# Side-chain replacements in a minibinder for an archaeal transcriptional regulator

Target sequence: MKHIRRVREYLRRTPVADFRSISLLLPDRGYASVLMNHLLRRGEVRRISRGYYTVHSDPSLLVYCLKPAYLGLQDALSFHNLWEQETVPVILTTRRVRVGVREVLGQNVWVRRISPRYFFGYEYLRSGELLLPVSDLEKTLIDLVYFGEMREELVGEFRRRVNREKLERYLRRYEPSFRGRVLGLLE

Starting binder sequence: YRRQLEAIRRYLRAKGLRFRLLRIEKRGDITDFIVETNDGVKWAIRFLRDRGRIYLPIAMILPQ

Modelled complex:
Amino acid sequence: MKHIRRVREYLRRTPVADFRSISLLLPDRGYASVLMNHLLRRGEVRRISRGYYTVHSDPSLLVYCLKPAYLGLQDALSFHNLWEQETVPVILTTRRVRVGVREVLGQNVWVRRISPRYFFGYEYLRSGELLLPVSDLEKTLIDLVYFGEMREELVGEFRRRVNREKLERYLRRYEPSFRGRVLGLLE
Amino acid sequence: YRRQLEAIRRYLRAKGLRFRLLRIEKRGDITDFIVETNDGVKWAIRFLRDRGRIYLPIAMILPQ
């Protein structure tokens, strides 16, 4: 009884819990396996991916299973109020995993790869009761251009809102021609 | 592109909208359909091809 209470309490305060962390709260891994299968059958927890559990229904939580990772590109546009319609979660990860579309908690999630060299410029943003790592406005612009997914229709919004000094600081990590391409869009 | 256009029609009809196709923009496995709905709003509706399947992961209202 007190073991299941400890696990439930941990899951309530933890957006995504891995099996290893759950096992440390319990007598052994065998007990942990039985207990987690019990909670899954009861519908008290959901499996996001192998070895990862949550009490939440947000497929964006896959971002915590693929660390180092953040939510970016079109998904980040919604977080910054540049997006007025539906998007699926878009996860940028440095991890060597299969990229493409995954079904997570009954919804599509788009997993994409980013070089460790360009893994920066994210912040934790609130989405309901969750905190999620999301590219900031300047990094969202950079990533959209880098992935060839920047739209001309969005240029005006970015021009109005980006912090120019921060953008230029970020761009120092990139090749001069790419840096010029991003800055040129804002002129 | 008959299947993608039918999917767009179902998606927008669920919102009470009709549309006309303005253009198609294709880049590798990504295809964007630029459409205008009957309320004058422009959309970029993106399909992704992944391992032989086609998904509608992103619908974006475009600024004017």
């Amino acid at each position: 009884m007190k073991h299941i209470r400890r696990v439930r309490e941990y899951l309530r305060r933890t957006p995504v819990a891995d099996f290893r962390s759950i096992s440390l709260l319990l007598p052994d891994r065998g007990y942990a396996s039985v207990l987690m299968n019990h909670l899954l059958r009861r519908g008290e927890v959901r499996r996001i991916s192998r070895g990862y559990y949550t009490v939440h229904s947000d497929p964006s939580l896959l971002v915590y299973c693929l660390k180092p990772a953040y939510l970016g590109l079109q998904d980040a546009l919604s977080f910054h109020n540049l997006w007025e319609q539906e998007t699926v979660p878009v996860i940028l990860t440095t991890r060597r995993v299969r990229v493409g579309v995954r079904e997570v908690l009954g919804q599509n999630v788009w997993v994409r790869r980013i070089s460790p060299r360009y893994f920066f410029g994210y912040e934790y943003l609130r989405s309901g009761e969750l905190l999620l790592p999301v590219s900031d406005l300047e990094k969202t612009l950079i990533d959209l251009v880098y992935f060839g997914e920047m739209r001309e229709e969005l240029v005006g919004e970015f021009r109005r809102r980006v912090n120019r000094e921060k953008l230029e600081r970020y761009l120092r990590r990139y090749e001069p021609s790419f840096r010029g391409r991003v800055l040129g869009l804002l002129e | 592109y008959r299947r993608q256009l039918e999917a767009i029609r179902r998606y927008l009809r669920a919102k009470g909208l009709r549309f006309r196709l303005l253009r198609i923009e294709k880049r590798g496995d990504i295809t964007d359909f630029i459409v205008e709905t009957n309320d004058g709003v422009k959309w970029a509706i993106r399909f992704l091809r992944d391992r032989g399947r086609i998904y509608l992961p992103i619908a974006m209202i475009l600024p004017q």

The site on this archaeal regulator combined an exposed backbone edge from Glu84 to Val88, nonpolar surfaces at Trp83, Val101 and Trp110, and a charged patch of Glu149, Arg151 and Glu153. The 64-residue binder laid its fifth strand along that edge and met the other features mainly with side chains from its sheet. Below, residues numbered up to 64 are the binder's, and all higher numbers are the target's.

Nothing was measured in the laboratory: all structures were predicted, and each outcome reflects a model's rating of the interface. Each mutant was compared with the template, the best design up to that point.

## Lys15Tyr/Arg51Lys

Lys15, in the binder's helix, had no lasting contact, while loop residue Arg51 hydrogen-bonded to the Val101 backbone near the like-charged Arg98. The mutant ranked far worse, and the model could not place it confidently. Lysine keeps arginine's charge but offers fewer hydrogen-bonding options, which may have mattered, although Tyr15 could also have been responsible.

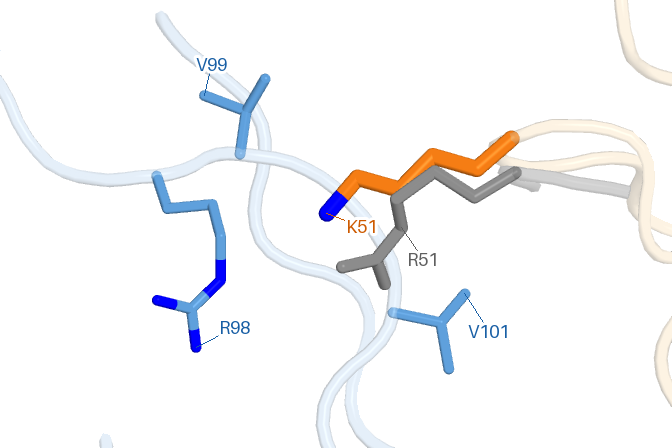
Arg51Lys near target Arg98, Val99 and Val101, with the old side chain gray, the new one orange and target residues blue. Here and below, any dashes link polar atoms that lie close in one sampled model; some don't hold up in repeat predictions, and the text doesn't count them.

## Ile58Ala/Leu62Asn

Ile58, on the fifth strand, rested against Gln74 and Trp110, and Leu62, in the following loop, against Glu153. This pair ranked worse. With no reliable complex to inspect, neither replacement could be singled out.

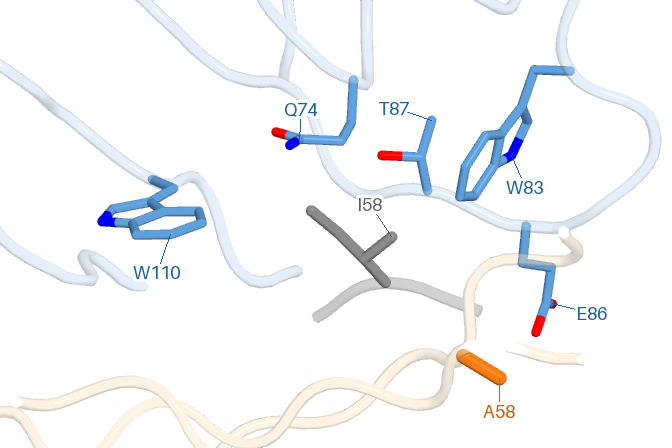
Ile58Ala, overlaid on the template's pose, with target Gln74, Thr87 and Trp110.

## Glu25Asp/Leu48Phe

Glu25, on the first strand, formed a salt bridge with Arg151, and Leu48, on the third, lay against Val101 and Trp110. The result was a worse ranking and an uncertain binding mode. Both replacements kept the chemical class, so shape may have mattered: aspartate has less reach, and phenylalanine needs more room.

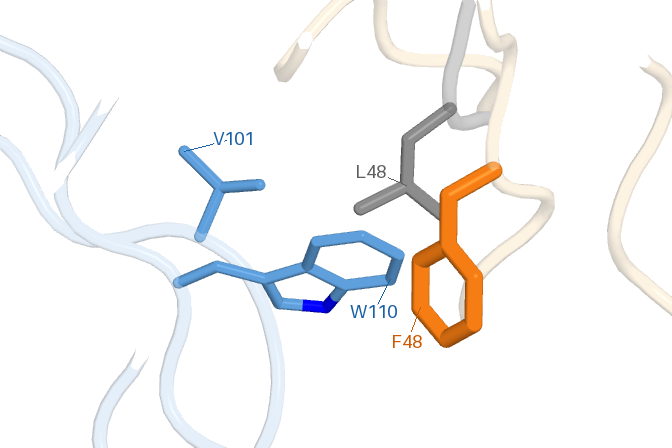
Leu48Phe beside target Val101 and Trp110.

## Ala7Lys/Ile58Arg/Met60Arg

Helix residue Ala7 had no steady partner. On the fifth strand, Ile58 touched Gln74 and Trp110, and Met60 touched Trp83 and Arg151. The mutant ranked far worse and had no dependable placement. Putting charges into two packed positions was plausibly costly, particularly beside the positive Arg151.

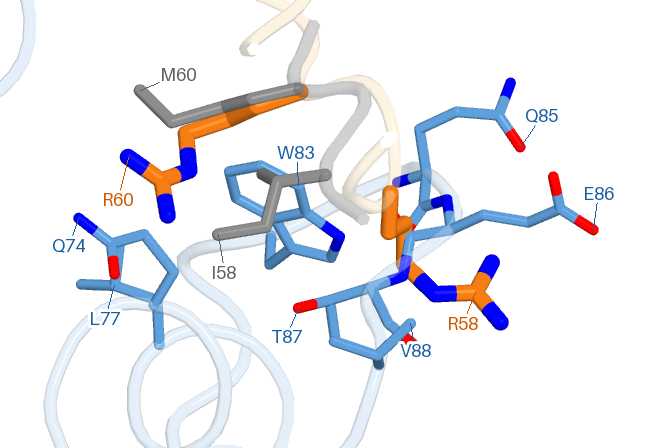
Ile58Arg and Met60Arg, overlaid on the template's pose, near target Gln74, Trp83 and Thr87.

## Arg27Ser/Met60Arg/Ile61Phe

Arg27, on the first strand, hydrogen-bonded to the Gly148 backbone. Met60 sat against Trp83 and Arg151, and its neighbor Ile61 against Glu84. Together the replacements ranked worse, leaving the docking uncertain. Serine was probably too short to stand in for Arg27, and Arg60 may again have fitted poorly.

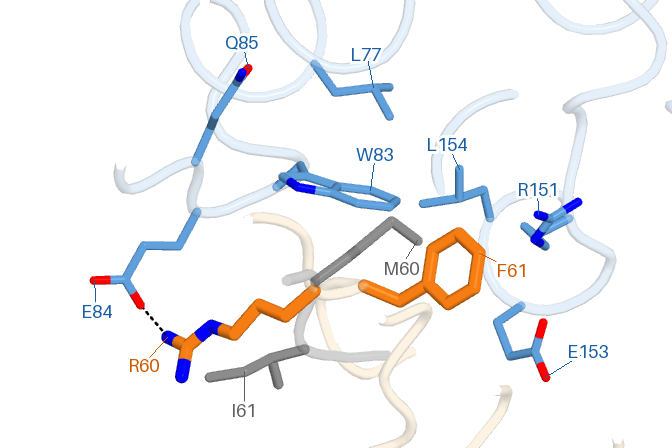
Ile61Phe and Met60Arg near target Trp83, Glu84 and Arg151.

## Glu25Tyr/Ile58Leu

Here the replacements fell on Glu25, the partner of Arg151, and on Ile58, beside Gln74 and Trp110. The design ranked worse, without a trustworthy pose. Tyrosine cannot form a salt bridge, a possible cause, but the effect of Leu58 could not be separated.

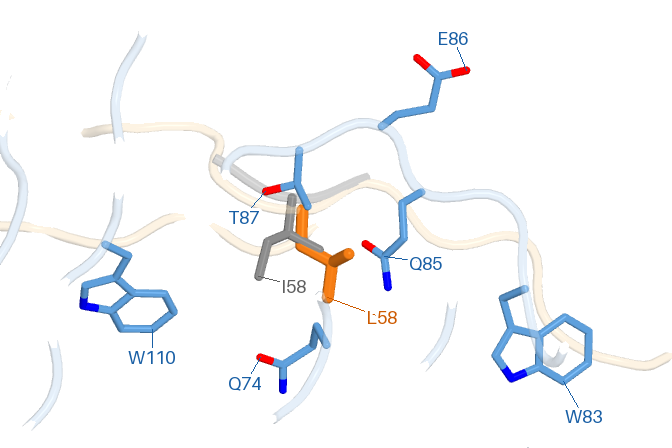
Ile58Leu near target Gln74, Thr87 and Trp110.

## Pro57Gly/Ile61Thr

Pro57, just before the fifth strand, touched Val88 and shared a backbone hydrogen bond with it, while Ile61 leaned on Glu84. This mutant ranked better and became the template.

Gly57 kept the backbone bond. Thr61 hydrogen-bonded to Trp83 through its backbone and to the Glu84 backbone through its hydroxyl. Elsewhere, Asp50 settled against Gly100 and Val101, and Ile58 exchanged Trp110 for Thr87. Threonine favors strands, as isoleucine does, and may have suited this polar edge better, though neither replacement was tested alone.

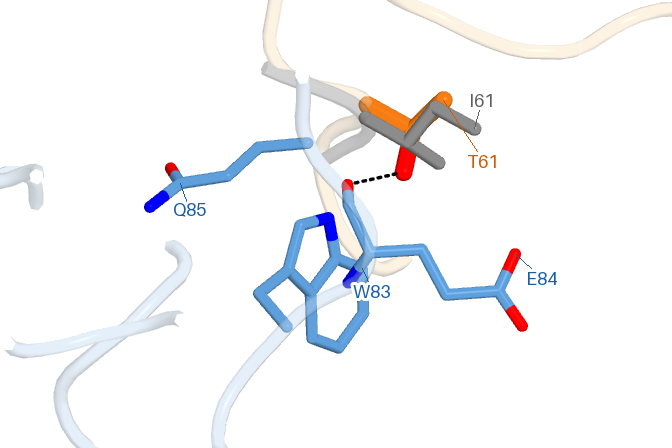
Ile61Thr alongside target Trp83, Glu84 and Gln85.

## Val41Thr/Gly57Pro/Ile58Gly

Val41, on the third strand, made no steady contact. Gly57 held the backbone bond to Val88, and Ile58 now touched Gln74 and Thr87. The mutant ranked far better, and all three replacements were carried forward.

Thr41 remained off the interface, and Gly58 only grazed Gln74, Glu86 and Thr87. The restored Pro57 kept the Val88 bond, met Trp110 and hydrogen-bonded to Gln74 through its backbone. Binder Arg46 also gained a hydrogen bond to Gln74, while Leu48 and Asp50 lost their packing against Val101. Removing the side chain at 58 may have opened access to Gln74. Alanine there had accompanied a worse ranking, so any benefit may depend on glycine itself or on the other replacements.

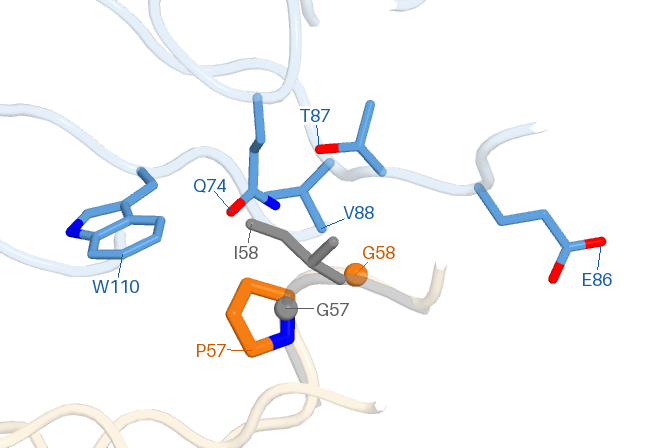
Gly57Pro and Ile58Gly near target Gln74, Thr87, Val88 and Trp110.

## Ile54Leu/Thr61Arg

Ile54, on the fourth strand, lay outside the interface, while Thr61 bonded to the Glu84 backbone through both its main chain and its hydroxyl. The ranking was essentially unchanged, and the template stayed. Leu54 found no partner, and Arg61 merely brushed Trp83, suggesting that the threonine's bonds were dispensable here.

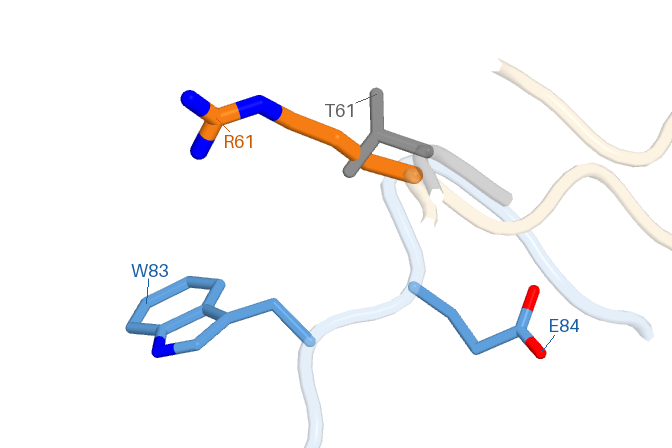
Thr61Arg beside target Trp83 and Glu84.

## Asp50Ser/Tyr55Ile

Asp50, on the third strand, touched Gly100 and hydrogen-bonded to the Val101 backbone. Tyr55, on the fourth, covered Val101 and Asn108. These replacements ranked far worse.

Ser50 kept the hydrogen bond, and both new residues touched Val101, but the contacts with Gly100 and Asn108 disappeared. So did the bonds from Arg46 and Pro57 to Gln74. The smaller side chains may have let the binder shift.

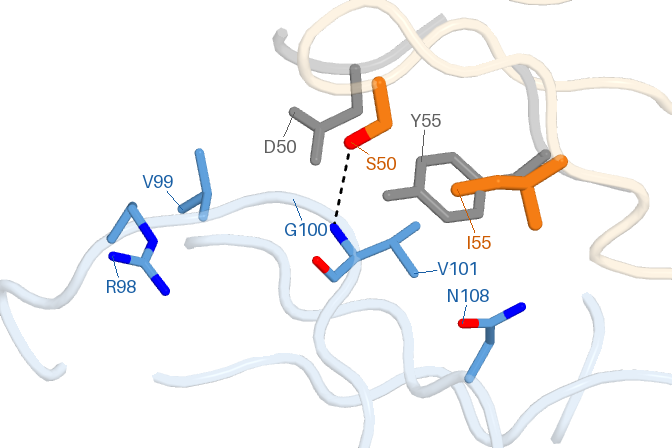
Asp50Ser and Tyr55Ile near target Gly100, Val101 and Asn108.

## Arg27Ser/Met60Arg

In this template Arg27 still reached the Gly148 backbone, and Met60 nestled against Trp83, Gln85 and Leu154. A far worse ranking followed, with no convincing complex. Every mutant carrying Arg60 had lost ground, consistent with a largely nonpolar spot that disfavors charge, though Ser27 may have contributed.

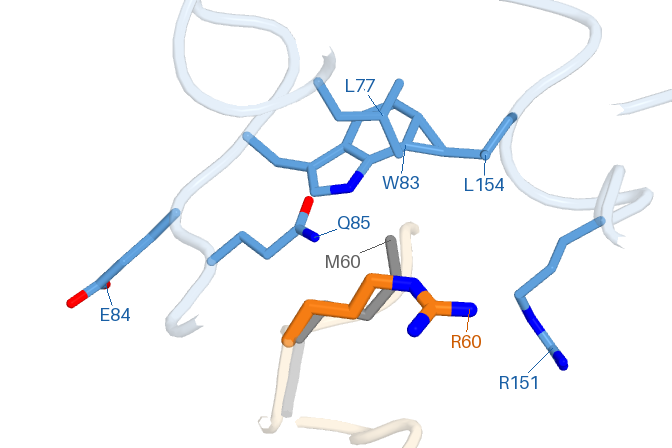
Met60Arg, overlaid on the template's pose, near target Trp83, Gln85 and Leu154.

## Arg46Lys/Ala59Arg

From the third strand, Arg46 hydrogen-bonded to Gln74, lay on Trp110 and paired with Glu149. Ala59 shared a backbone bond with Glu86. The mutant ranked far worse, and its position on the target was unresolved. Lysine probably could not serve all the partners of a flat guanidinium group, and Arg59 may have crowded the paired strands.

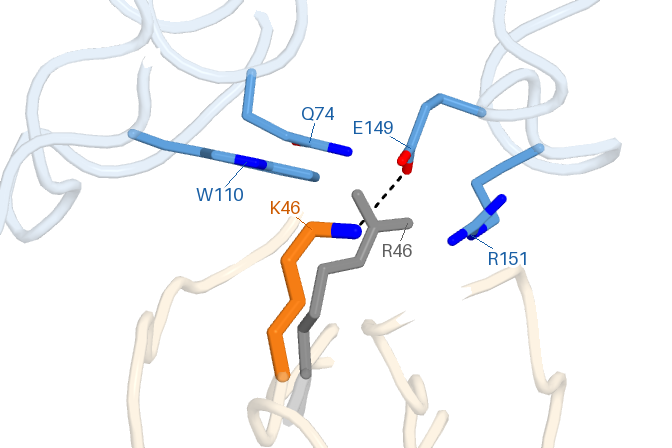
Arg46Lys among target Gln74, Trp110 and Glu149.

## Lys15Arg/Leu48Arg/Thr61Val

By now Lys15 formed a salt bridge with Glu86, while Leu48 touched Trp110 and Thr61 bonded to Glu84. This combination ranked far worse.

Arg15 kept the salt bridge. Arg48 stayed on Trp110 and paired with Glu149, but came close to the positive Arg112, and Val61 made only glancing contact. The Tyr11–Glu86 and Arg46–Gln74 hydrogen bonds were lost, as was Ile30's contact with Trp110. Since losing Thr61's bonds had been tolerated before, disruption by Arg48 was a plausible cause.

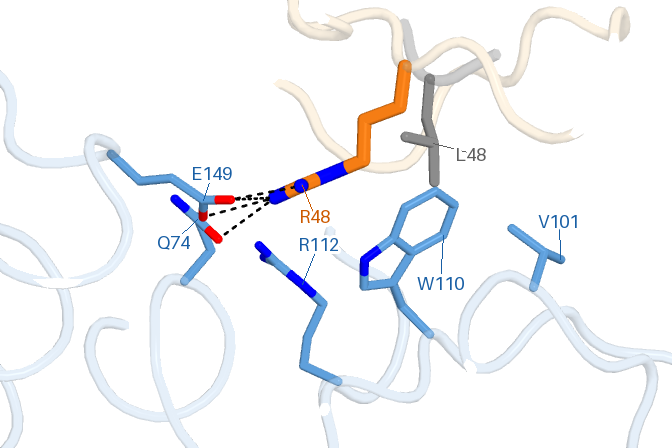
Leu48Arg near target Trp110, Arg112 and Glu149.

## Asp50Thr/Arg51Phe

Both Asp50 and Arg51 hydrogen-bonded to the Val101 backbone, and they touched Gly100 and Arg98, respectively. The pair ranked far worse and could not be docked with confidence. Phenylalanine removed a like charge near Arg98 but cannot hydrogen-bond through its side chain, which may have weakened the predicted hold on this region.

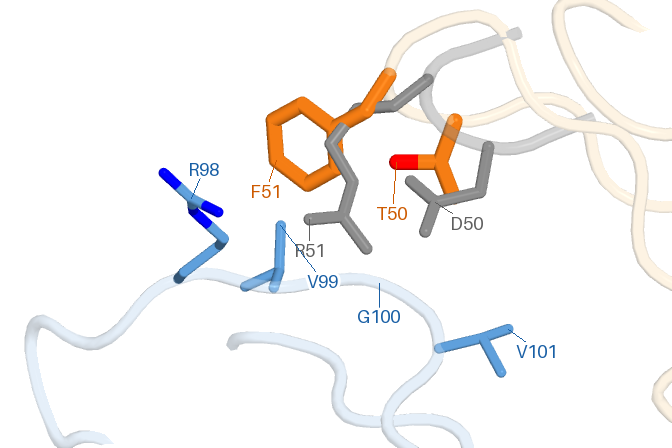
Arg51Phe and Asp50Thr near target Arg98, Gly100 and Val101.

## Lys15Phe/Ile34Lys/Arg51Lys

Lys15 paired with Glu86, Ile34 on the second strand skimmed Arg151, and Arg51 contacted Arg98 and Val101. The mutant ranked far worse, with no settled pose. Phe15 could not form the salt bridge, Lys34 probably brought positive charge near Arg151, and Lys51 changed the hydrogen-bonding group. Any of these could have contributed.

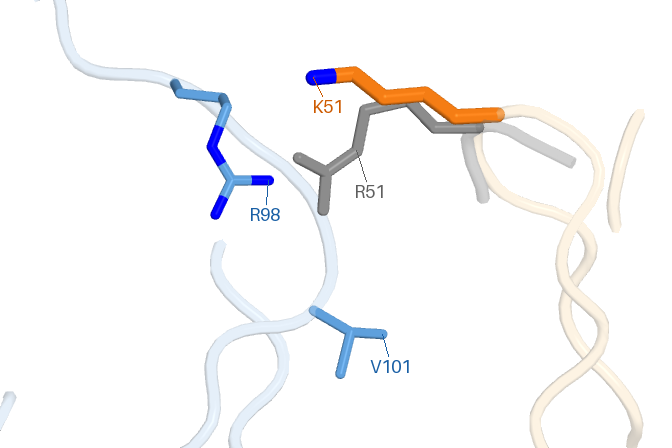
Arg51Lys, overlaid on the template's pose, with target Arg98 and Val101.

## Ala44Asp/Tyr55Met/Thr61Lys

Ala44, on the third strand, lay at the fringe of Arg151. Tyr55 covered Val101 and Asn108, and Thr61 bonded to Glu84. The design ranked far worse.

This happened despite new salt bridges from Asp44 to Arg151, Lys61 to Glu84 and Arg27 to Glu149. Met55 kept Val101 but lost Asn108, the bonds from Arg46 and Pro57 to Gln74 vanished, and Arg27 and Arg46 approached Arg112. The Asn108 and Gln74 losses echoed the Ile55 mutant, suggesting that the tyrosine helped seat the binder.

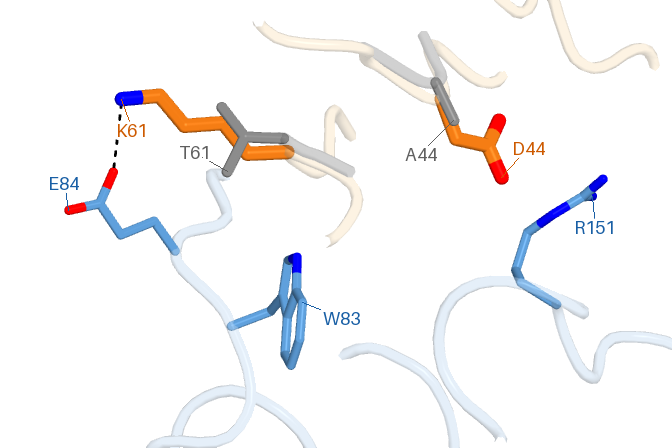
Thr61Lys and Ala44Asp near target Trp83, Glu84 and Arg151.

## The best design

The Val41Thr/Gly57Pro/Ile58Gly mutant remained the best. It differed from the start by Val41Thr/Ile58Gly/Ile61Thr, ranked far better, and had a confidently predicted interface.

Final binder sequence: YRRQLEAIRRYLRAKGLRFRLLRIEKRGDITDFIVETNDGTKWAIRFLRDRGRIYLPGAMTLPQ

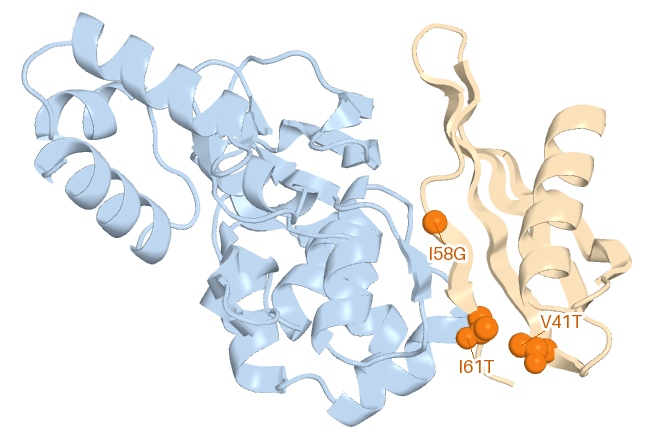
The final complex, with the target pale blue, the binder pale orange and side chains that differ from the start as orange spheres.

## What this target wants

The predictions favored a binder strand pairing with the target's backbone through Pro57, Ala59 and Thr61. Glycine at 58, following the proline, accompanied the largest gain and new hydrogen bonds to Gln74. Position 61 carried threonine but tolerated arginine.

Around that strand, the favored design had Arg46 spanning Gln74, Trp110 and Glu149, a nonpolar Leu48 on Trp110, and an uncharged Met60 against Trp83 and Leu154. Tyr55's ring covered Val101 and Asn108, while Asp50 and Arg51 hydrogen-bonded to the Val101 backbone. Charged partners completed the interface: Glu25 and Asp32 for Arg151, Arg23 for Glu153, and Lys15 for Glu86.

The predictions disfavored mutants with arginine at 48 or 60, lysine at 46 or 51, or a nonaromatic residue at 55. Extra salt bridges did not rescue designs that lost the bonds to Gln74. Because replacements always came in groups, these preferences for single positions remain inferences.